# Side-chain changes in a nanobody against a pyruvate:ferredoxin oxidoreductase core domain

The site on this bacterial pyruvate:ferredoxin oxidoreductase core domain-containing protein posed a mixed chemical problem. A helix presented tyrosine, histidine and lysine alongside small hydrophobic residues, while a neighboring strand and loops added backbone polar groups, arginines and more nonpolar surface. A binder had to cover that surface without stranding its polar groups.

Target sequence: MDLGKEKGRVAVVGWGSTYGAIHQAVKELVADGAPAAHIHVRYLNPFPRNLGELLKGFDHVLVPEMNAGQLVTILRSTFLIPAEGLSKVTGKPFKSAEIVDAVRARLESR

Starting nanobody (VHH): QVQLVESGGGLVQSGDSLRLSCTASGRDFSSYDIGWYRQAPGKRRELVADILTDGITIYADSVKGRFTISRDNTKDTVYLQMNSLKPEDTAVYYCNAFLNLRMLIYWGKGTQVTVSS

Here is the predicted structure of the unmutated complex.
Amino acid sequence: MDLGKEKGRVAVVGWGSTYGAIHQAVKELVADGAPAAHIHVRYLNPFPRNLGELLKGFDHVLVPEMNAGQLVTILRSTFLIPAEGLSKVTGKPFKSAEIVDAVRARLESR
Amino acid sequence: QVQLVESGGGLVQSGDSLRLSCTASGRDFSSYDIGWYRQAPGKRRELVADILTDGITIYADSVKGRFTISRDNTKDTVYLQMNSLKPEDTAVYYCNAFLNLRMLIYWGKGTQVTVSS
Repeated sequence: MDLGKEKGRVAVVGWGSTYGAIHQAVKELVADGAPAAHIHVRYLNPFPRNLGELLKGFDHVLVPEMNAGQLVTILRSTFLIPAEGLSKVTGKPFKSAEIVDAVRARLESR
Repeated sequence: QVQLVESGGGLVQSGDSLRLSCTASGRDFSSYDIGWYRQAPGKRRELVADILTDGITIYADSVKGRFTISRDNTKDTVYLQMNSLKPEDTAVYYCNAFLNLRMLIYWGKGTQVTVSS
């Protein structure tokens, strides 16, 4: 059964310092044929008008953050979506490979 | 849908400069992240530089300080200024247009850059 061809779209949502790592990870995934998108949020007030509708169109919403989940909490409460956090509070920046691995895990899970 | 045409490639000597151009045809050029990738024989295609819709630029470590990406949305064109070229920069350079929100990536046909020692 080939579950990966037409399913498992992942939005990777970030703001601030995760920008470059997410961008690189998502472009690598898309270039390899994986269904991922980078959604960059520059401002939290106001959000883009269609952001909620856009996010609801994904099977998974992953939020890499250098904090304990500030953006993911806002997204959940604002748009009532089951966004998933990927927090890294160690003081080291995300590597693109960590984000690639997290996305692949969601694409493979049921 | 967008079509991309690269130009400016060629044969140069180590230390020379080249300027690549990528011209897009299609709707909403300003909505695309535009980037340059390169592929040397026997290697995977690798990122060189990206310029995002908001003007943020991203560079591979191997080209930082030597290459500069810029965009002119009035001409639907992205430029890659490549200074201090080295033989390891030899590759086919591909422009891409990335419509991230729709998971769409369009590639140009590529332009050859060859840097002789």

Residues are numbered sequentially along each chain, not by an antibody scheme. All structures and effects reported here came from computational prediction, and none was measured. Each step made one or more changes to the parent, the best design up to that point.

## D50W

According to the structural model, D50W decreased binding to the target. In the parent, Asp50 of the binder's CDR2 formed a hydrogen bond with His23 and a salt bridge with Lys27, both on the target helix. The variant could not be placed reliably. Tryptophan is bulky and uncharged, so crowding or loss of the charge pairing may have been responsible. The parent was kept.

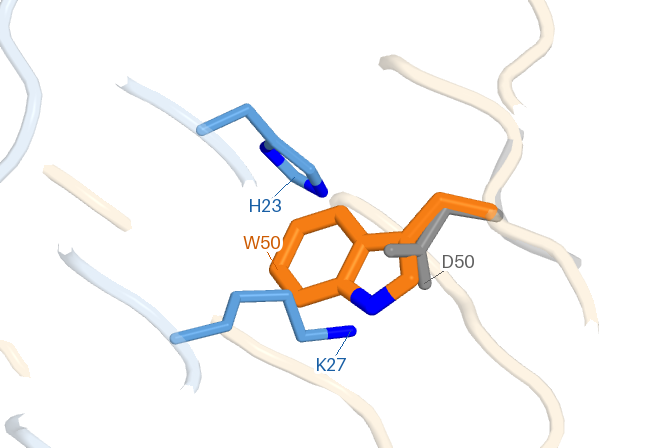
D50W overlaid on the parent's pose near target His23 and Lys27, with the old side chain gray, the new one orange and target residues blue. Here and below, any dashes link polar atoms that lie close in one sampled model; the discussion ignores those that don't recur across predictions.

## L101K

L101K was evaluated for its effect on binding, and the prediction was unfavorable. The binder's Leu101, in CDR3, had only grazed target Ala37, His38 and Ile39, and the lysine variant yielded no dependable pose. Such light contacts did not explain the loss, although placing a charge beside partly nonpolar surface could have been costly. The change was dropped.

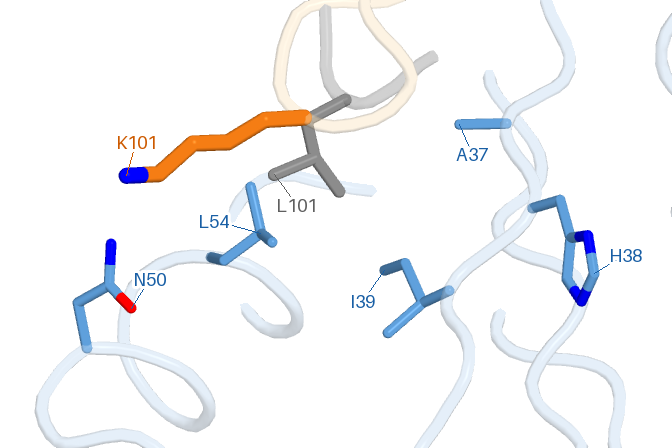
L101K overlaid on the parent's pose near target Ala37, His38, Ile39 and Leu54.

## D50S and L101F

The binder bearing D50S and L101F was predicted to stick to the target less well than the parent. Its position on the target was unresolved. Serine removed the carboxylate that had paired with target Lys27, while phenylalanine set a rigid ring beside the target strand. Either could have caused the decline, and neither was retained.

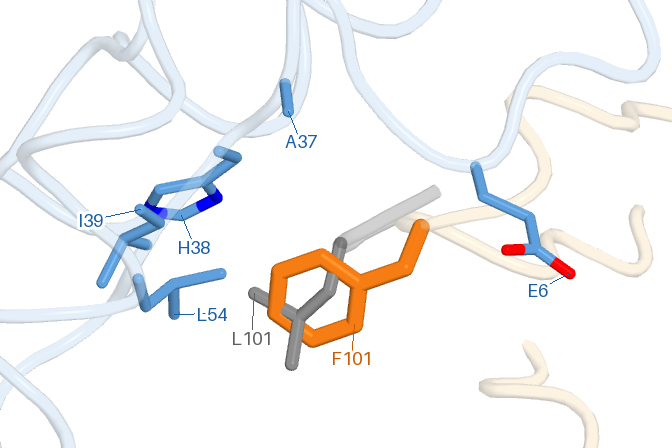
L101F with target Ala37, His38, Ile39 and Leu54.

## L52N

The L52N variant showed better predicted binding. Leu52, in the binder's CDR2, had rested against target Tyr19 and His23, whereas Asn52 formed a hydrogen bond with Tyr19. Asparagine is close to leucine in size but carries a polar amide, which apparently suited this tyrosine better than nonpolar contact alone. The variant became the parent.

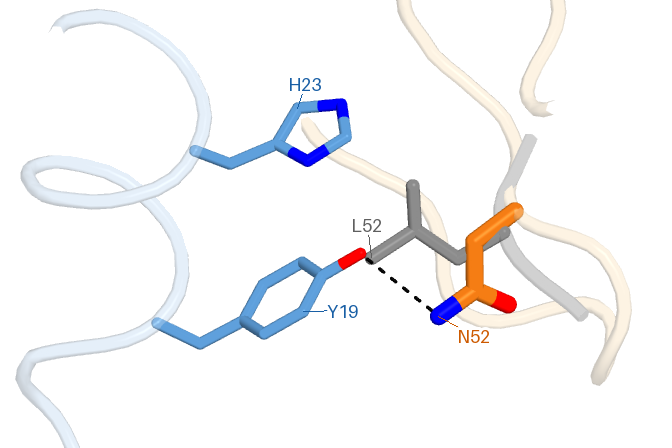
L52N with target Tyr19 and His23.

## I56R, I58L and F98L

Within the binder, the combined I56R, I58L and F98L changes left predicted affinity about the same. In CDR2, Arg56 lay against target Tyr19 as isoleucine had, while Leu58 kept contact with Gly20 and His23 but lost Tyr19. In CDR3, Leu98 retained target Lys27 and Val30 but gave up the phenylalanine's contacts with His23 and Val26. The helix seemed to tolerate this lighter coverage, though opposing effects could have cancelled. The parent was unchanged.

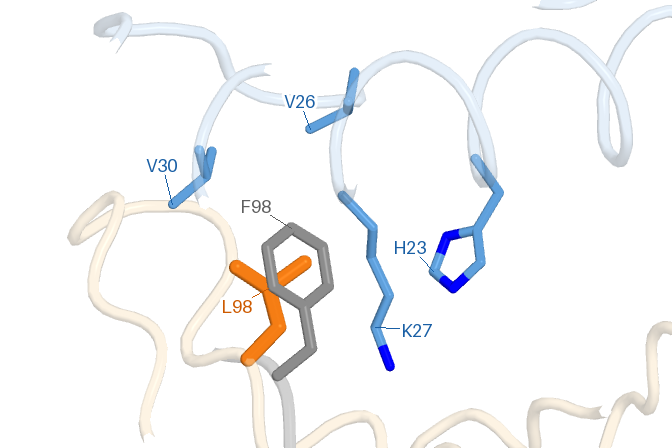
F98L with target His23, Val26, Lys27 and Val30.

## L101Q

According to the model, L101Q sharply decreased binding. The leucine's marginal contacts with target Ala37, His38 and Ile39 again gave little warning, and no credible complex emerged. Because glutamine is neutral, charge alone could not account for the sensitivity of this position; loss of hydrophobic character was a plausible cause. Leu101 stayed.

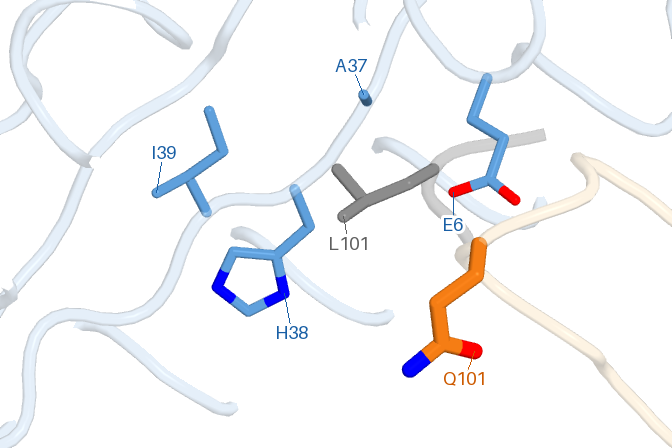
L101Q with target Ala37, His38 and Ile39.

## D50F, I58N and L104F

D50F, I58N and L104F were evaluated together, and the predicted effect was strongly unfavorable. The model could not settle on a pose. The binder lost the Asp50 carboxylate facing target His23 and Lys27, and a polar amide replaced Ile58 over Tyr19, Gly20 and His23. Leu104, in CDR3, had merely brushed target Val30. The CDR2 changes seemed the likelier causes, but none was isolated, and all were discarded.

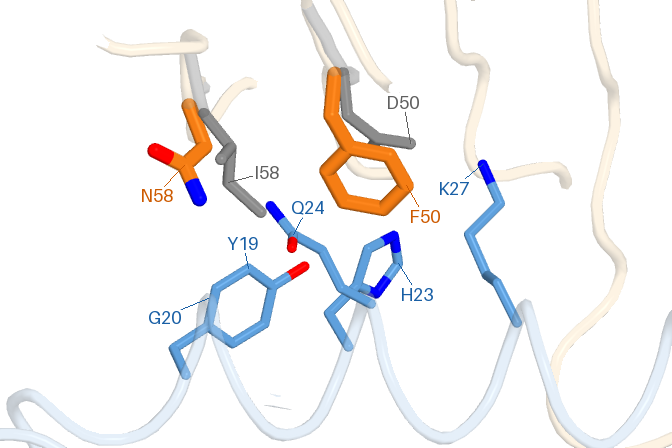
I58N and D50F overlaid on the parent's pose near target Tyr19, Gly20, His23 and Lys27.

## N96R and F98H

The binder bearing N96R and F98H was expected to stick far less well than the parent. Asn96, in CDR3, had been hydrogen-bonded to target Lys27, and Phe98 had covered the helix from His23 to Val30. With no reliable pose, the cause could only be inferred: arginine may have repelled the lysine, and histidine offered a more polar ring to the valines. The pair was not carried forward.

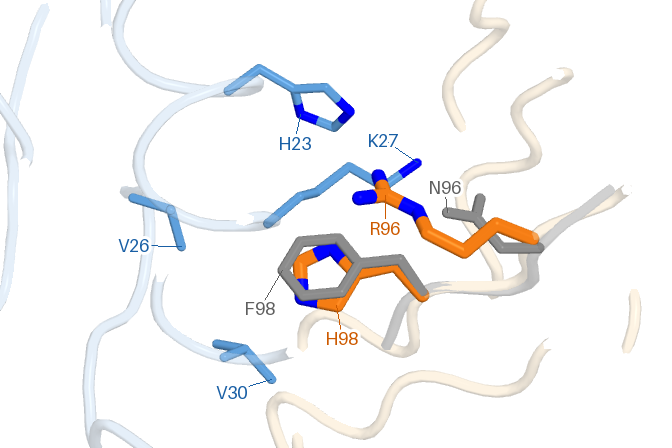
F98H and N96R overlaid on the parent's pose near target His23, Val26, Lys27 and Val30.

## I56R and M103F

The I56R/M103F variant showed better binding in the prediction. Arg56 maintained contact with target Tyr19 and added a hydrogen bond to His40. In CDR3, Met103 had touched target Arg9, Val30, Pro35 and Ala36; Phe103 left Val30 but also reached Ala37 and Phe58, suggesting that a flat ring fitted this largely nonpolar patch. Asp33, in the binder's CDR1, gained a hydrogen bond to target His23. The contributions were not separable, and both changes entered the parent.

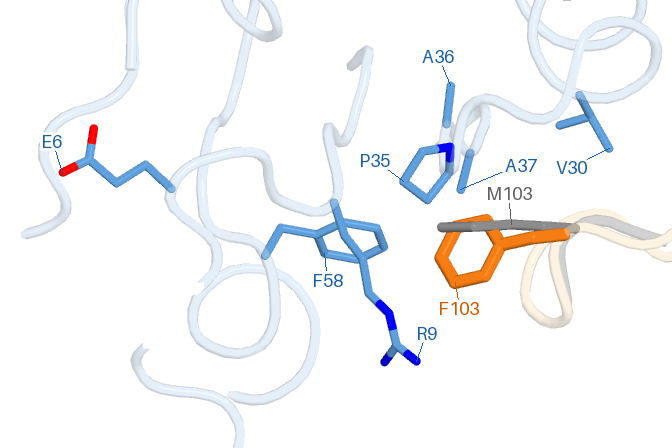
M103F with target Arg9, Val30, Pro35, Ala36, Ala37 and Phe58.

## F103L

Within the binder, the F103L change greatly decreased predicted affinity. Phe103 had spanned the patch formed by target Arg9, Pro35, Ala36, Ala37 and Phe58, and the leucine variant had no trustworthy placement. Since methionine had also supported a complex, the position probably needed reach as well as hydrophobicity, which the shorter, branched leucine lacked. Phe103 was retained.

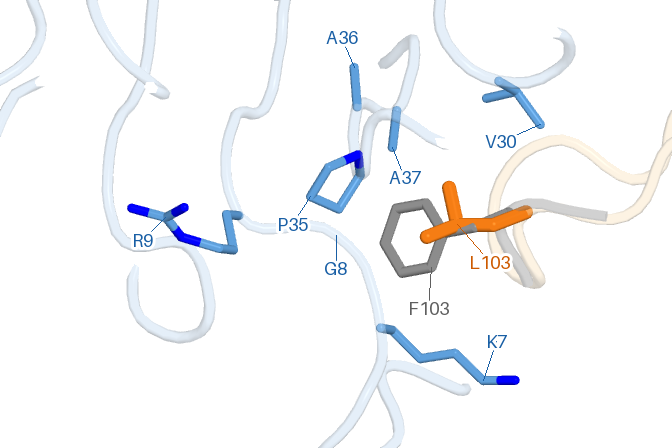
F103L with target Arg9, Pro35, Ala36 and Ala37.

## R56V and I58L

According to the structural model, R56V with I58L left binding essentially unaffected. Val56 lost the hydrogen bond to target His40 and only skimmed Tyr19 and Arg42. Leu58 kept Gly20 but not Tyr19 or His23, and the bond from binder Asp33 to target His23 disappeared. These contacts appeared dispensable, hinting that Phe103 had mattered more than Arg56 in the earlier gain. The parent stood.

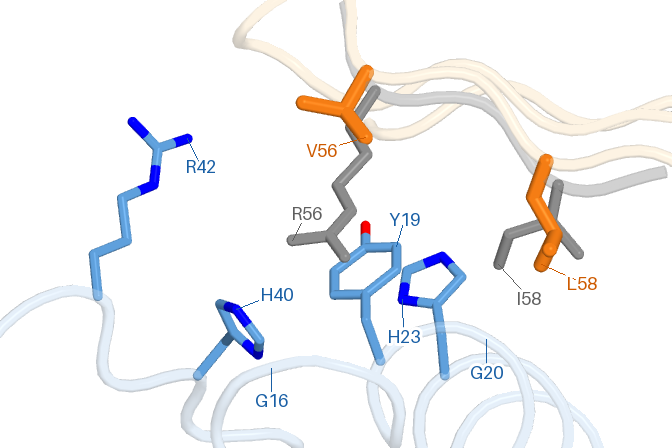
I58L and R56V with target Tyr19, Gly20, His23, His40 and Arg42.

## D50G, N96L and F98E

The combination of D50G, N96L and F98E was evaluated, and the computed verdict was strongly unfavorable. No convincing pose was found. The changes removed both the salt bridge and the hydrogen bond to target Lys27, and put a charge where the binder's Phe98 had covered Val26 and Val30. The new glutamate evidently did not make up for these losses, and the set was rejected.

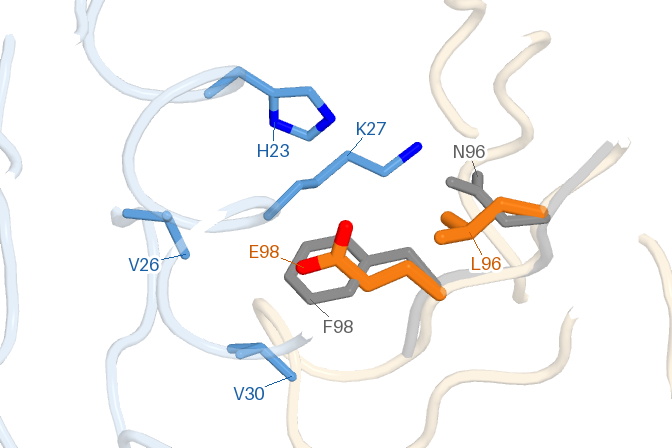
F98E and N96L overlaid on the parent's pose near target His23, Val26, Lys27 and Val30.

## N96Y

The binder bearing N96Y was predicted to hold the target far less well than the parent. Tyr96 leaned against target Lys27 but did not reproduce the asparagine's hydrogen bond, and a new salt bridge from binder Asp33 to that lysine did not compensate. This single change suggested that a compact hydrogen-bonding side chain suited the position better than a large ring. Asn96 was kept.

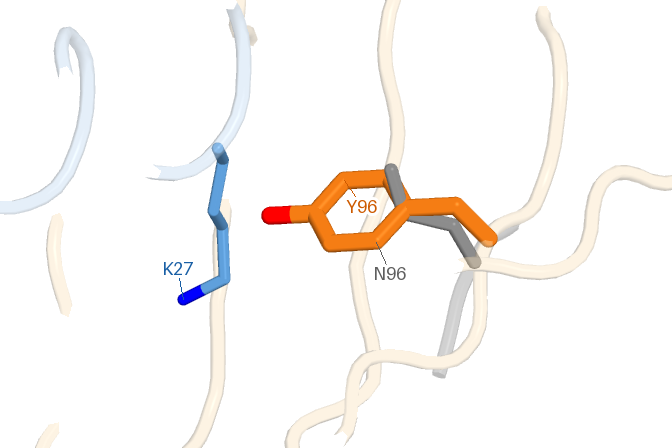
N96Y with target Lys27.

## I34M, D54Q and F98L

The I34M/D54Q/F98L variant showed improved modelled binding. Met34, in CDR1, remained at the fringe of target Lys27, as isoleucine had been. Gln54, in CDR2, replaced the aspartate's salt bridge to target Arg42 with a hydrogen bond, and Leu98 again touched Lys27 and Val30 without His23 or Val26. Elsewhere, the binder's Asn96 settled against target Lys27, and its Leu101 against target Leu54. A slight reseating of CDR3 may have helped, but no change could be credited alone. All were adopted into the parent.

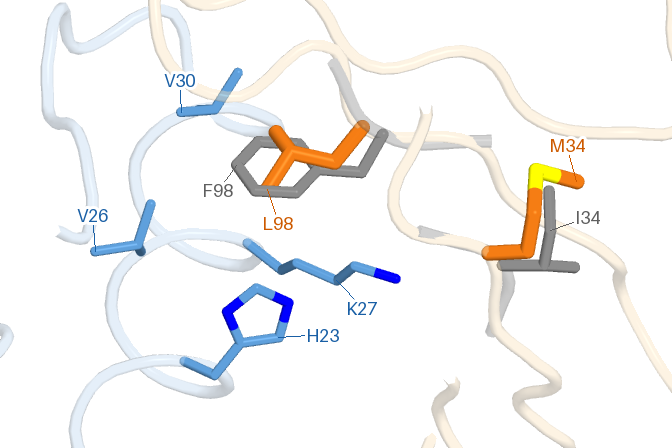
F98L and I34M with target His23, Val26, Lys27 and Val30.

## L101G

Within the binder, the L101G change markedly lowered predicted affinity. Glycine removed the side chain that now met target Leu54, and the complex could no longer be modelled with confidence. Glycine may also have loosened the loop. As with lysine and glutamine, the result pointed to a need for a nonpolar side chain, and leucine remained.

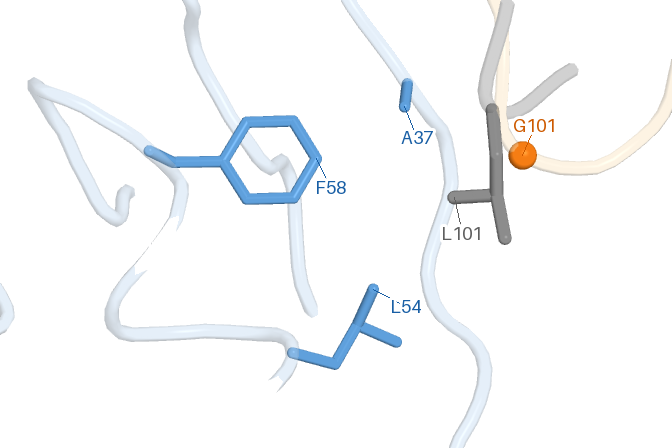
L101G overlaid on the parent's pose near target Ala37, Leu54 and Phe58.

## I58W

According to the model, I58W greatly decreased binding. Ile58 had fitted against target Tyr19, Gly20 and His23, whereas Trp58 met His23 and Gln24 in a shifted pose. The binder's Asp33 left target His23 for a salt bridge with Lys27. Its framework residue Tyr37 traded contact with Lys27 for a hydrogen bond to that residue's backbone and contact with Ala31. The indole was probably too large for the space over Gly20, and the change was not kept.

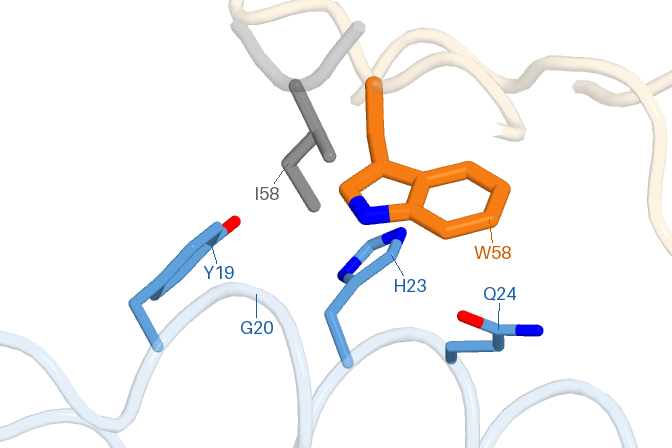
I58W with target Tyr19, Gly20, His23 and Gln24.

## The best design and what the site favored

The best design carried I34M, L52N, D54Q, I56R, F98L and M103F. It was predicted to bind far better than the starting nanobody, although its modelled interface was only moderately confident.

Final sequence: QVQLVESGGGLVQSGDSLRLSCTASGRDFSSYDMGWYRQAPGKRRELVADINTQGRTIYADSVKGRFTISRDNTKDTVYLQMNSLKPEDTAVYYCNALLNLRFLIYWGKGTQVTVSS

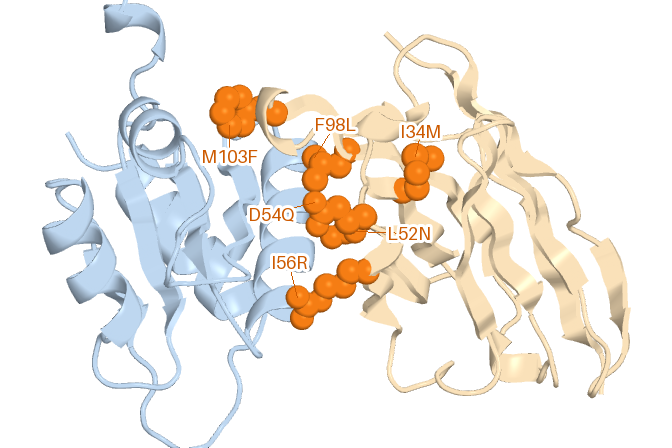
The final complex, with the target pale blue, the binder pale orange and side chains that differ from the start as orange spheres.

The predictions favored compact polar partners for the target helix: binder Asp50 for His23 and Lys27, Asn96 for Lys27, and Asn52 for Tyr19. Asp33 also bonded to target His23, and Asn100 to the backbone of target His38. Every variant lacking Asp50 or Asn96 fared worse, though most carried other changes too.

Around these polar contacts, the model favored hydrophobic side chains of suitable size: Phe103 over target Pro35, Ala36, Ala37 and Phe58; Leu101 beside target Leu54; leucine or phenylalanine at binder position 98 against Val30; and isoleucine or leucine at binder position 58 over Gly20. Binder position 56 appeared permissive, and the salt bridge to target Arg42 was not required.

The predictions argued against large rings at binder positions 50, 58 and 96, polar residues or glycine at 101, and leucine at 103. Polar side chains at 98 were also disfavored, though they were tested only alongside other changes.